# Antibody Recognition of the Thioesterase EntH

The target was EntH, a proofreading thioesterase from Citrobacter koseri.

Target sequence: MIWKRHLTLDELNATSLNTMVAHLAIVYTRLGDDVLEAEMPVDARTHQPFGLLHGGASAALAETLGSMAGYLMTRDGQCVVGTELNATHHRAVSQGKVRGVCQPLHLGRQSQSWEIVIFDEQGRRCCTCRLGTAVMG

The binder was an antibody Fv with a heavy chain (HC) and a light chain (LC).

Starting sequences: VH: QVELVQSGAEVKKPGESLKISCKGSGYTLINPYAGWVRQAPGKGLEWMGEININIGKAEYSPSFQGQVTISADKSISTAYLQWSSLKASDTAMYYCARRMGQELAYRYWGQGTLVTVSS VL: DIALTQPASVSGSPGQSITISCTGTSSDFGSLAPVSWYQQHPGKAPKLMIYESSSRPSGVSNRFSGSKSGNTASLTISGLQAEDEADYYCSSVASKKYRRVFGGGTKLTVL

In silico complex, binder last:
Amino acid sequence: MIWKRHLTLDELNATSLNTMVAHLAIVYTRLGDDVLEAEMPVDARTHQPFGLLHGGASAALAETLGSMAGYLMTRDGQCVVGTELNATHHRAVSQGKVRGVCQPLHLGRQSQSWEIVIFDEQGRRCCTCRLGTAVMG
Amino acid sequence: QVELVQSGAEVKKPGESLKISCKGSGYTLINPYAGWVRQAPGKGLEWMGEININIGKAEYSPSFQGQVTISADKSISTAYLQWSSLKASDTAMYYCARRMGQELAYRYWGQGTLVTVSS
Amino acid sequence: DIALTQPASVSGSPGQSITISCTGTSSDFGSLAPVSWYQQHPGKAPKLMIYESSSRPSGVSNRFSGSKSGNTASLTISGLQAEDEADYYCSSVASKKYRRVFGGGTKLTVL
Repeated sequence: MIWKRHLTLDELNATSLNTMVAHLAIVYTRLGDDVLEAEMPVDARTHQPFGLLHGGASAALAETLGSMAGYLMTRDGQCVVGTELNATHHRAVSQGKVRGVCQPLHLGRQSQSWEIVIFDEQGRRCCTCRLGTAVMG
Repeated sequence: QVELVQSGAEVKKPGESLKISCKGSGYTLINPYAGWVRQAPGKGLEWMGEININIGKAEYSPSFQGQVTISADKSISTAYLQWSSLKASDTAMYYCARRMGQELAYRYWGQGTLVTVSS
Repeated sequence: DIALTQPASVSGSPGQSITISCTGTSSDFGSLAPVSWYQQHPGKAPKLMIYESSSRPSGVSNRFSGSKSGNTASLTISGLQAEDEADYYCSSVASKKYRRVFGGGTKLTVL
């Protein structure tokens, strides 16, 4: 496992209480050796005005995954802040849920780069994201 | 180095008002939430609530909702705990505490402010 | 009530290991969120000893270790020394509502 901090899925999900993450009903579902995954519903909580998954909600899922993964790659006394996010939206989603898969692209001493790919329930790629983070401390 | 300095000990009578302070300083990545923790004589630690110093929004433990006011002055990095009418049962040590970065734990603690309320 | 339950006291002799438990008692905790442990000597502010259930801050002796299984967190102190005599508090947040909670505290006596 690449992670420097040792939190369980339940502990990760507890950090979401009373935040935007909980308001969007984002739930971390898997912490693998070099991957962090989460799910997000596609319903009134995450819809844009015309009943499709809001592109901003997809971006929020990506930011959430990349920021948490970035934090898990820090040591005592450090934290991360996001520096840039880009998202390319490939497919609309109108219902069900989406799954975000976050993996490292670069793990530097002062900066990190993460890829987050978001899939629908049929496993189709719906959004491709990259998050840059700065390591502080 | 992060430092939390609290206002000095207070001796008050029931019914009086009081406002105590906790000023933070230092060059680290201190989280914007400041918490208040009560410890009655011979008793354990009780979480009273916390405030986001940057936006001034406080959250309270149900046991303390309506009993105290938590406020902040962002310009001097200071959080406050305030009573409009003290009771003898408010006699306690009061700590402020702060988090670091994205950690949930209280890493930094003030020295404590002893409040004594007696008639 | 939302509570973290600790034994009121534990004791040990110098050089021994002791363990202090911290158990969540309500469905609001689910599986416990990250647990922190604080040491408090008489007249002093609490000091963070363990955070994120098992991590030690810089400057805390490796004689202190933390673990968590289900709803129960544990603080273990090995190689017990006289200076370890203090009160110990666990803390966490409720899983369904934002509320920080401290356990009732455990007095450690070093015989």

The site combined an N-terminal loop and helix, spanning Arg5 to Leu17, with helical Tyr71 and a loop and strand running from Asp76 to Val80. Binder residues carry an HC or LC label, and unlabelled residues belong to EntH. Numbering is sequential along each chain.

All structures and outcomes described here came from computation, and none from experiment. Each candidate was made from the best design so far, the incumbent, and compared with it.

## 1. LC proline 34 to phenylalanine

Changing LC proline 34 to phenylalanine raised predicted affinity, and the candidate became the incumbent. The starting design had no reliably modelled binding mode. LC Phe34, in the first light-chain loop, lay against Leu7, Glu11 and Thr15, and its backbone hydrogen-bonded to Glu11. Proline lacks both a broad side chain and an amide hydrogen, so either feature may have helped.

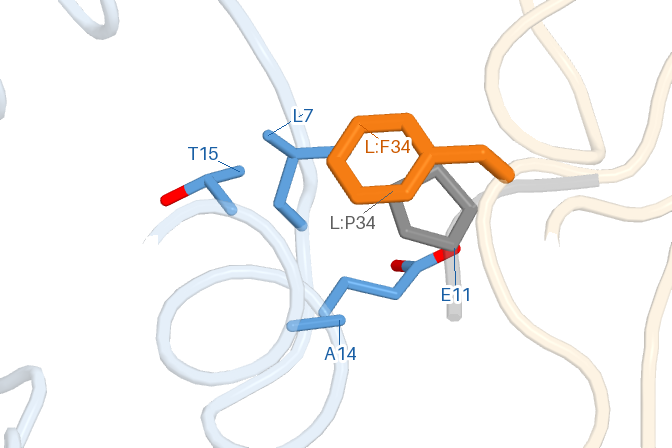
LC proline 34 (gray) to phenylalanine (orange), with target Leu7, Glu11, Ala14 and Thr15 in blue. Only one of the repeated predictions is pictured each time, with dashes for its possible hydrogen bonds; the description keeps to bonds found in a majority of the models.

## 2. HC methionine 100 to phenylalanine, LC arginine 56 to asparagine

Together, HC methionine 100 to phenylalanine and LC arginine 56 to asparagine ranked higher, and both were carried forward. In the third heavy-chain loop, HC Met100 had covered only Gly77, whereas the ring also reached Gln78. LC position 56 merely grazed Asp76 before and after. A flat ring plausibly suited the exposed backbone around a glycine, although neither change was tested alone.

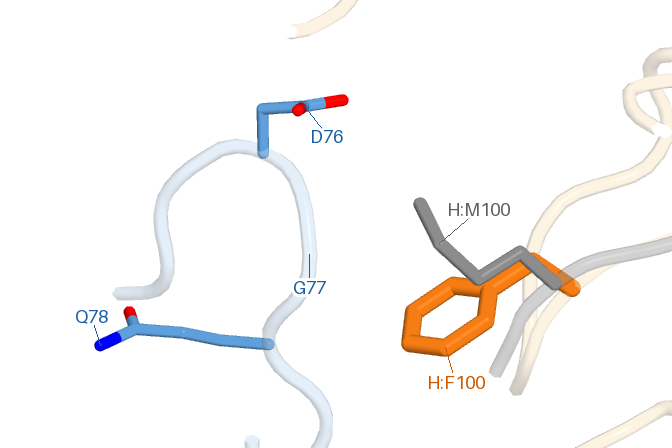
HC methionine 100 to phenylalanine, with target Asp76, Gly77 and Gln78.

## 3. HC phenylalanine 100 to serine

Predicted affinity fell sharply on changing HC phenylalanine 100 to serine. The antibody could no longer be placed with confidence, suggesting that a small polar side chain could not replace the ring's packing against Gly77 and Gln78.

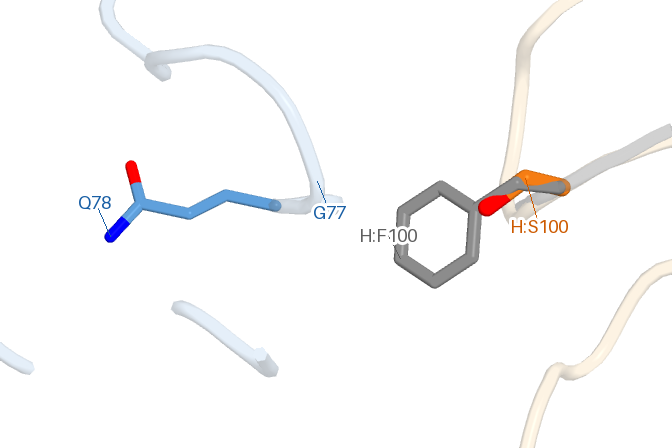
HC phenylalanine 100 to serine, with target Gly77 and Gln78.

## 4. HC phenylalanine 100 to lysine, HC glutamine 102 to tyrosine

The candidate combining HC phenylalanine 100 to lysine with HC glutamine 102 to tyrosine ranked far lower. In the incumbent, HC Gln102 met Tyr71 and Cys79 and hydrogen-bonded to the Val80 backbone. The candidate had no dependable pose. Losing the ring over Gly77 and Gln78 was a plausible cause, but the two effects were not separated.

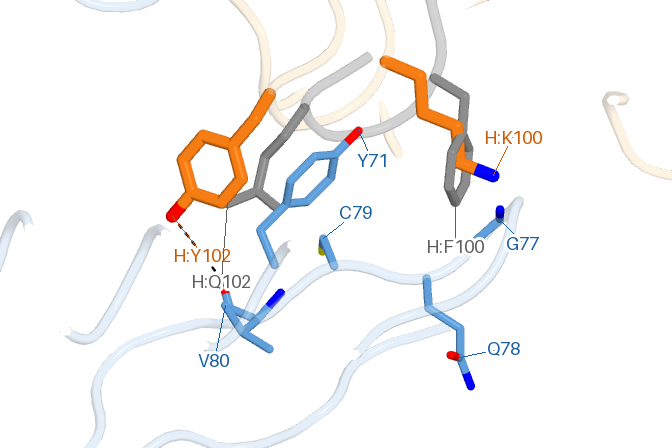
HC phenylalanine 100 to lysine and HC glutamine 102 to tyrosine, with target Tyr71 and Gly77 through Val80.

## 5. LC tyrosine 98 to proline

Changing LC tyrosine 98 to proline left predicted affinity about the same, and the incumbent stayed. The tyrosine had only brushed Leu17, and the proline only brushed Asn18, so there was apparently little contact to lose.

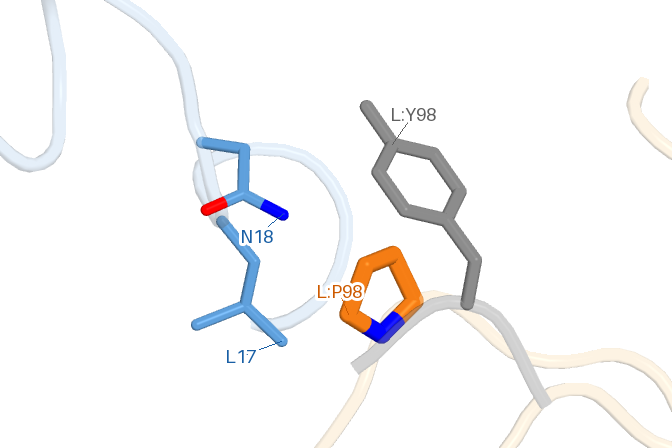
LC tyrosine 98 to proline, with target Leu17 and Asn18.

## 6. LC serine 53 to tyrosine

The predicted effect of LC serine 53 to tyrosine was strongly negative. The serine had scarcely reached Glu11, while the tyrosine packed against Thr8 and Glu11 and hydrogen-bonded to the His6 backbone. However, LC Phe34 exchanged Leu7 for Ala14, LC Tyr51 lost its packing against Asp76, and HC Gln102 left Cys79. The added bulk may have displaced more valuable contacts than it supplied.

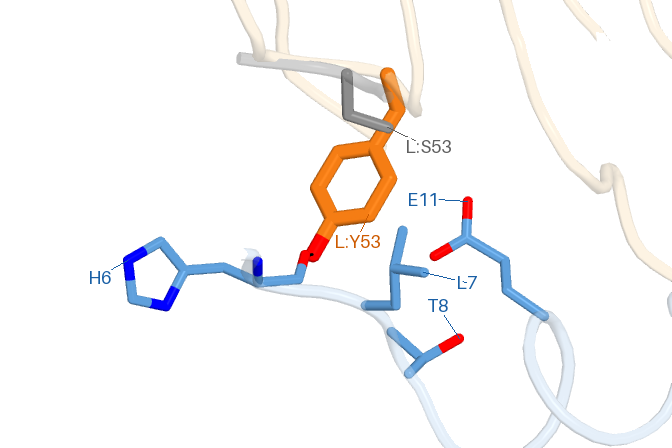
LC serine 53 to tyrosine, with target His6, Leu7, Thr8 and Glu11.

## 7. HC arginine 107 to phenylalanine, LC valine 35 to asparagine

Pairing HC arginine 107 to phenylalanine with LC valine 35 to asparagine was predicted to destabilize the complex greatly. No reliable pose remained. HC Arg107 had formed a salt bridge with Asp76, while LC Val35 had hardly touched Glu11. Losing the charge pair probably mattered, though disturbance of the light-chain loop could not be excluded.

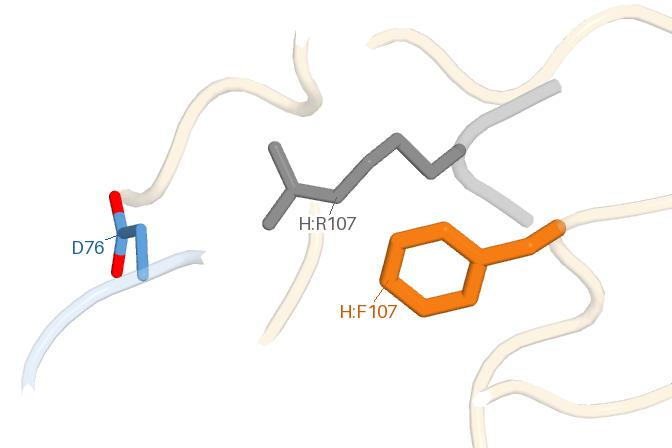
HC arginine 107 to phenylalanine, with target Asp76.

## 8. LC arginine 99 to tyrosine

With LC arginine 99 changed to tyrosine, predicted affinity was slightly lower. Neither residue made a persistent target contact. Elsewhere, HC Phe100 lost Gln78, while LC Tyr98 gained hydrogen bonds to the Leu17 and Asn18 backbone. These mixed shifts did not clearly explain the result.

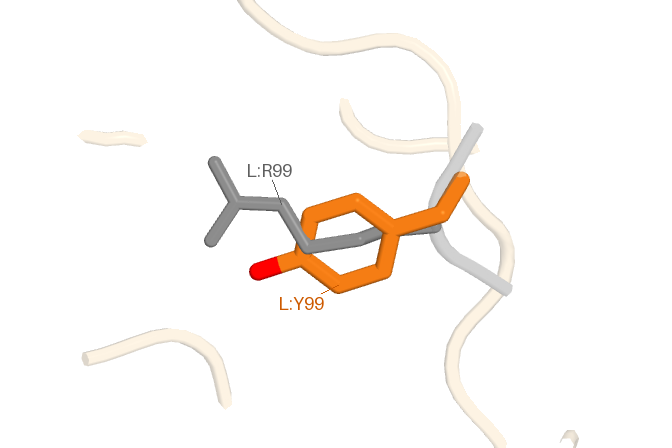
LC arginine 99 to tyrosine, with no target residue near enough to draw.

## 9. HC glutamine 102 to phenylalanine

Predicted affinity fell when HC glutamine 102 was changed to phenylalanine. The ring kept contact with Tyr71 and packed against Val80 instead of Cys79, but the hydrogen bond to the Val80 backbone disappeared. That strand apparently favored a polar partner, which a hydrocarbon ring could not provide.

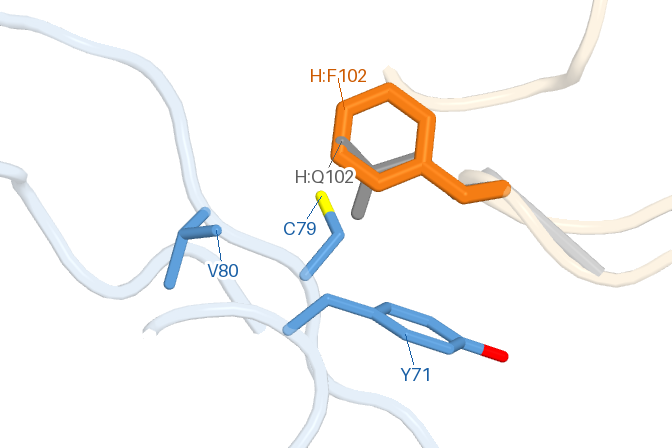
HC glutamine 102 to phenylalanine, with target Tyr71, Cys79 and Val80.

## 10. HC glutamate 103 to methionine, LC serine 53 to arginine

Changing HC glutamate 103 to methionine and LC serine 53 to arginine had a strongly negative predicted effect, leaving the pose uncertain. HC Glu103 had formed a salt bridge with Arg5, which methionine could not reproduce. Arginine also added bulk where LC Ser53 had skimmed Glu11. Either change could have been responsible.

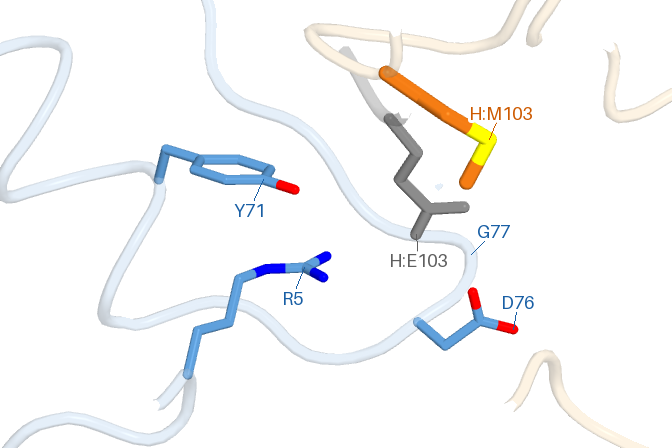
HC glutamate 103 to methionine, with target Arg5, Tyr71, Asp76 and Gly77.

## 11. LC phenylalanine 34 to leucine

The change of LC phenylalanine 34 to leucine ranked about level and was not kept. Leucine still packed against Glu11 and Thr15 and added Ala14, but lacked the Leu7 contact and backbone hydrogen bond. Elsewhere, new hydrogen bonds to Glu11 and Asp76 may have offset lost salt bridges to Arg5 and Glu11. The helix seemed to accept either hydrophobic side chain.

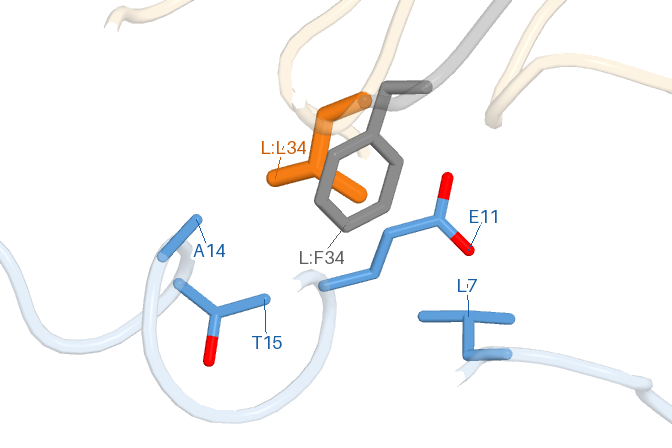
LC phenylalanine 34 to leucine, with target Leu7, Glu11, Ala14 and Thr15.

## 12. HC leucine 29 to phenylalanine

The predicted effect of HC leucine 29 to phenylalanine was roughly neutral, so the incumbent remained. Both residues rested against Cys79 and Met136, and the ring added Gly137. Hydrogen bonds to Asn18 appeared elsewhere while LC Lys68 lost its salt bridge to Glu11, perhaps an even exchange.

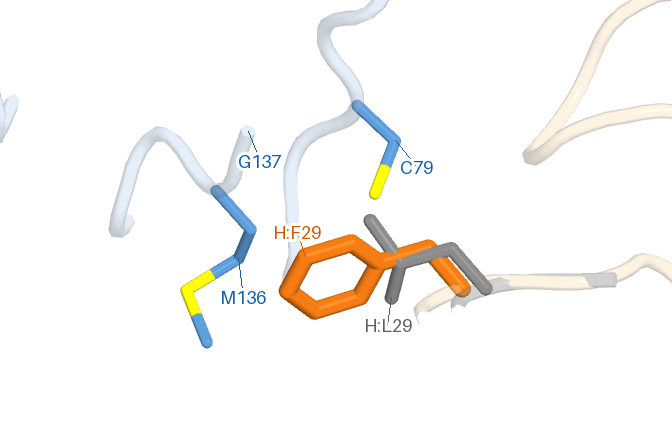
HC leucine 29 to phenylalanine, with target Cys79, Met136 and Gly137.

## 13. LC alanine 33 to leucine

Changing LC alanine 33 to leucine was predicted to stabilize the complex, giving a new incumbent. Alanine had only just reached Glu11, whereas leucine lay against Asp10 and Glu11, presumably along their nonpolar stems. LC Tyr98 also gained Ala14. Fuller coverage of the helix apparently outweighed lost heavy-chain packing against Cys79 and Met136.

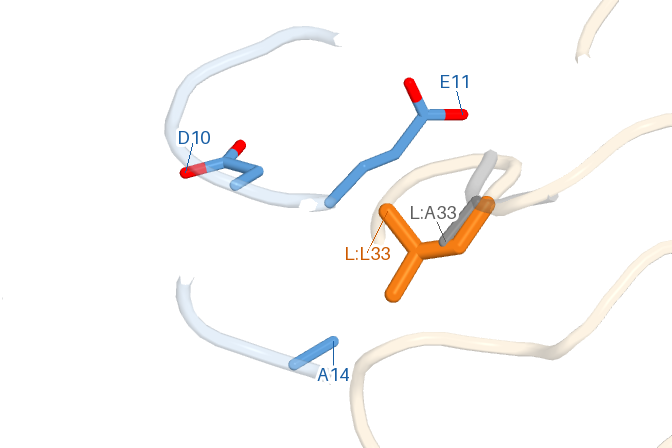
LC alanine 33 to leucine, with target Asp10, Glu11 and Ala14.

## 14. LC tyrosine 98 to valine

Predicted affinity was lower with LC tyrosine 98 changed to valine. The shorter side chain kept Leu17 but lost Ala14, although HC Leu29 regained Cys79 and Met136. Proline had been tolerated here before the tyrosine reached Ala14, so the ring's value may have depended on the surrounding design.

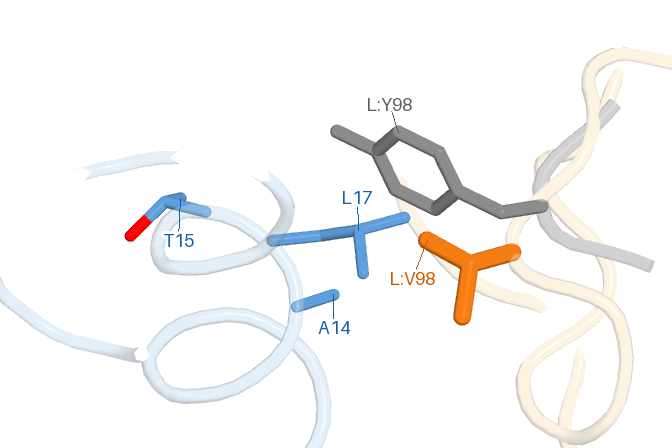
LC tyrosine 98 to valine, with target Ala14, Thr15 and Leu17.

## 15. HC glutamine 102 to tyrosine

On its own, HC glutamine 102 to tyrosine left predicted affinity essentially unchanged and was not adopted. Tyrosine preserved both the Tyr71 packing and the hydrogen bond to the Val80 backbone. The contrast with phenylalanine, though tested in an earlier incumbent, suggested that this bond mattered more than side-chain shape.

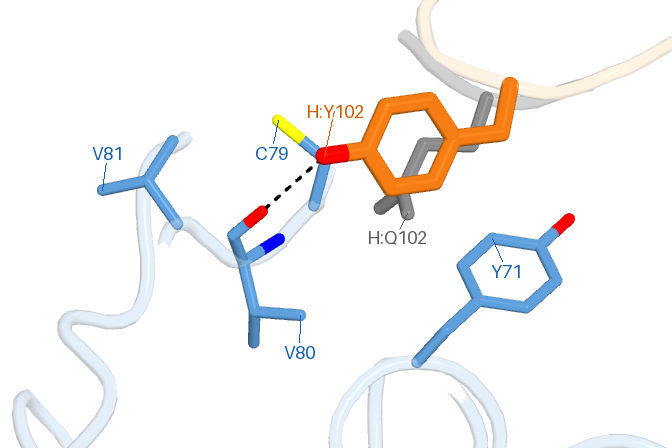
HC glutamine 102 to tyrosine, with target Tyr71, Cys79, Val80 and Val81.

## 16. HC glutamate 103 to glutamine

The candidate carrying HC glutamate 103 to glutamine ranked lower. The salt bridge with Arg5 gave way to glancing contacts with Arg5 and Tyr71. Since glutamine is similar in size but neutral, the charge pair was probably worth more than any repulsion from nearby Asp76.

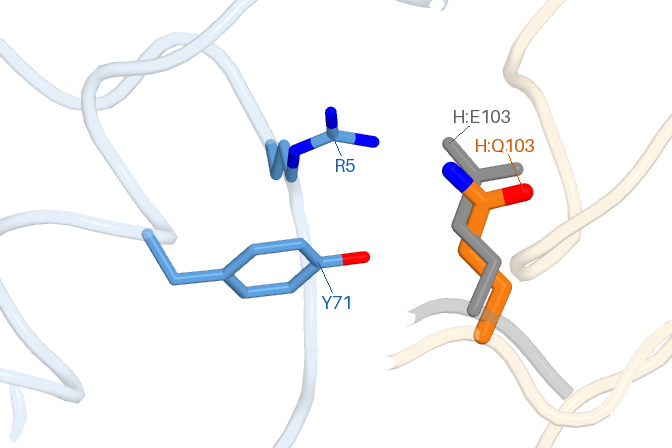
HC glutamate 103 to glutamine, with target Arg5 and Tyr71.

## The final design

Candidate 13 was the best overall, ranking far higher than the start with a confidently modelled interface. It carried LC proline 34 to phenylalanine, HC methionine 100 to phenylalanine, LC arginine 56 to asparagine and LC alanine 33 to leucine.

Final sequences: VH: QVELVQSGAEVKKPGESLKISCKGSGYTLINPYAGWVRQAPGKGLEWMGEININIGKAEYSPSFQGQVTISADKSISTAYLQWSSLKASDTAMYYCARRFGQELAYRYWGQGTLVTVSS VL: DIALTQPASVSGSPGQSITISCTGTSSDFGSLLFVSWYQQHPGKAPKLMIYESSSNPSGVSNRFSGSKSGNTASLTISGLQAEDEADYYCSSVASKKYRRVFGGGTKLTVL

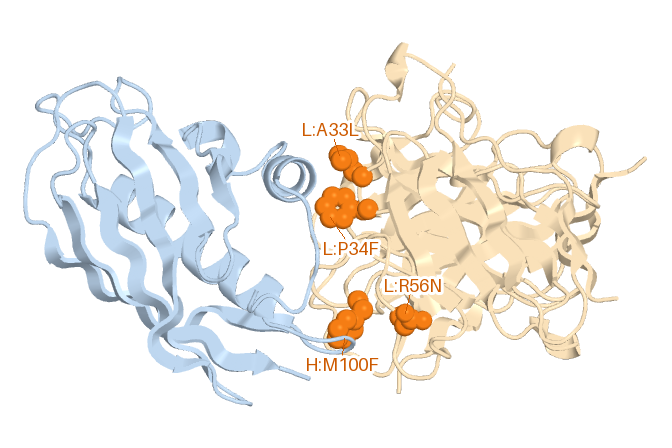
The final complex, with EntH pale blue, the binder pale orange and side chains differing from the start as orange spheres.

## What EntH wanted from a binder

Along the N-terminal helix, the predictions favored hydrophobic coverage: leucine at LC 33, phenylalanine or leucine at LC 34, and tyrosine at LC 98 once it could reach Ala14. On the loop and strand, they favored phenylalanine at HC 100 over Gly77 and Gln78, and glutamine or tyrosine at HC 102 to hydrogen-bond with the Val80 backbone.

Complementary charges completed the modelled interface. HC Glu103 and LC Glu52 paired with Arg5, HC Arg107 with Asp76, and LC Lys68 with Glu11, while LC Tyr51 and LC Ser58 hydrogen-bonded to Asp76. Of these residues, only HC Glu103 was changed in isolation.

The predictions argued against a small polar residue at HC 100, a ring without a polar group at HC 102, and loss of charge at HC 103 or, less certainly, HC 107. They also favored keeping LC 53 small, since tyrosine there ranked far lower despite making new contacts.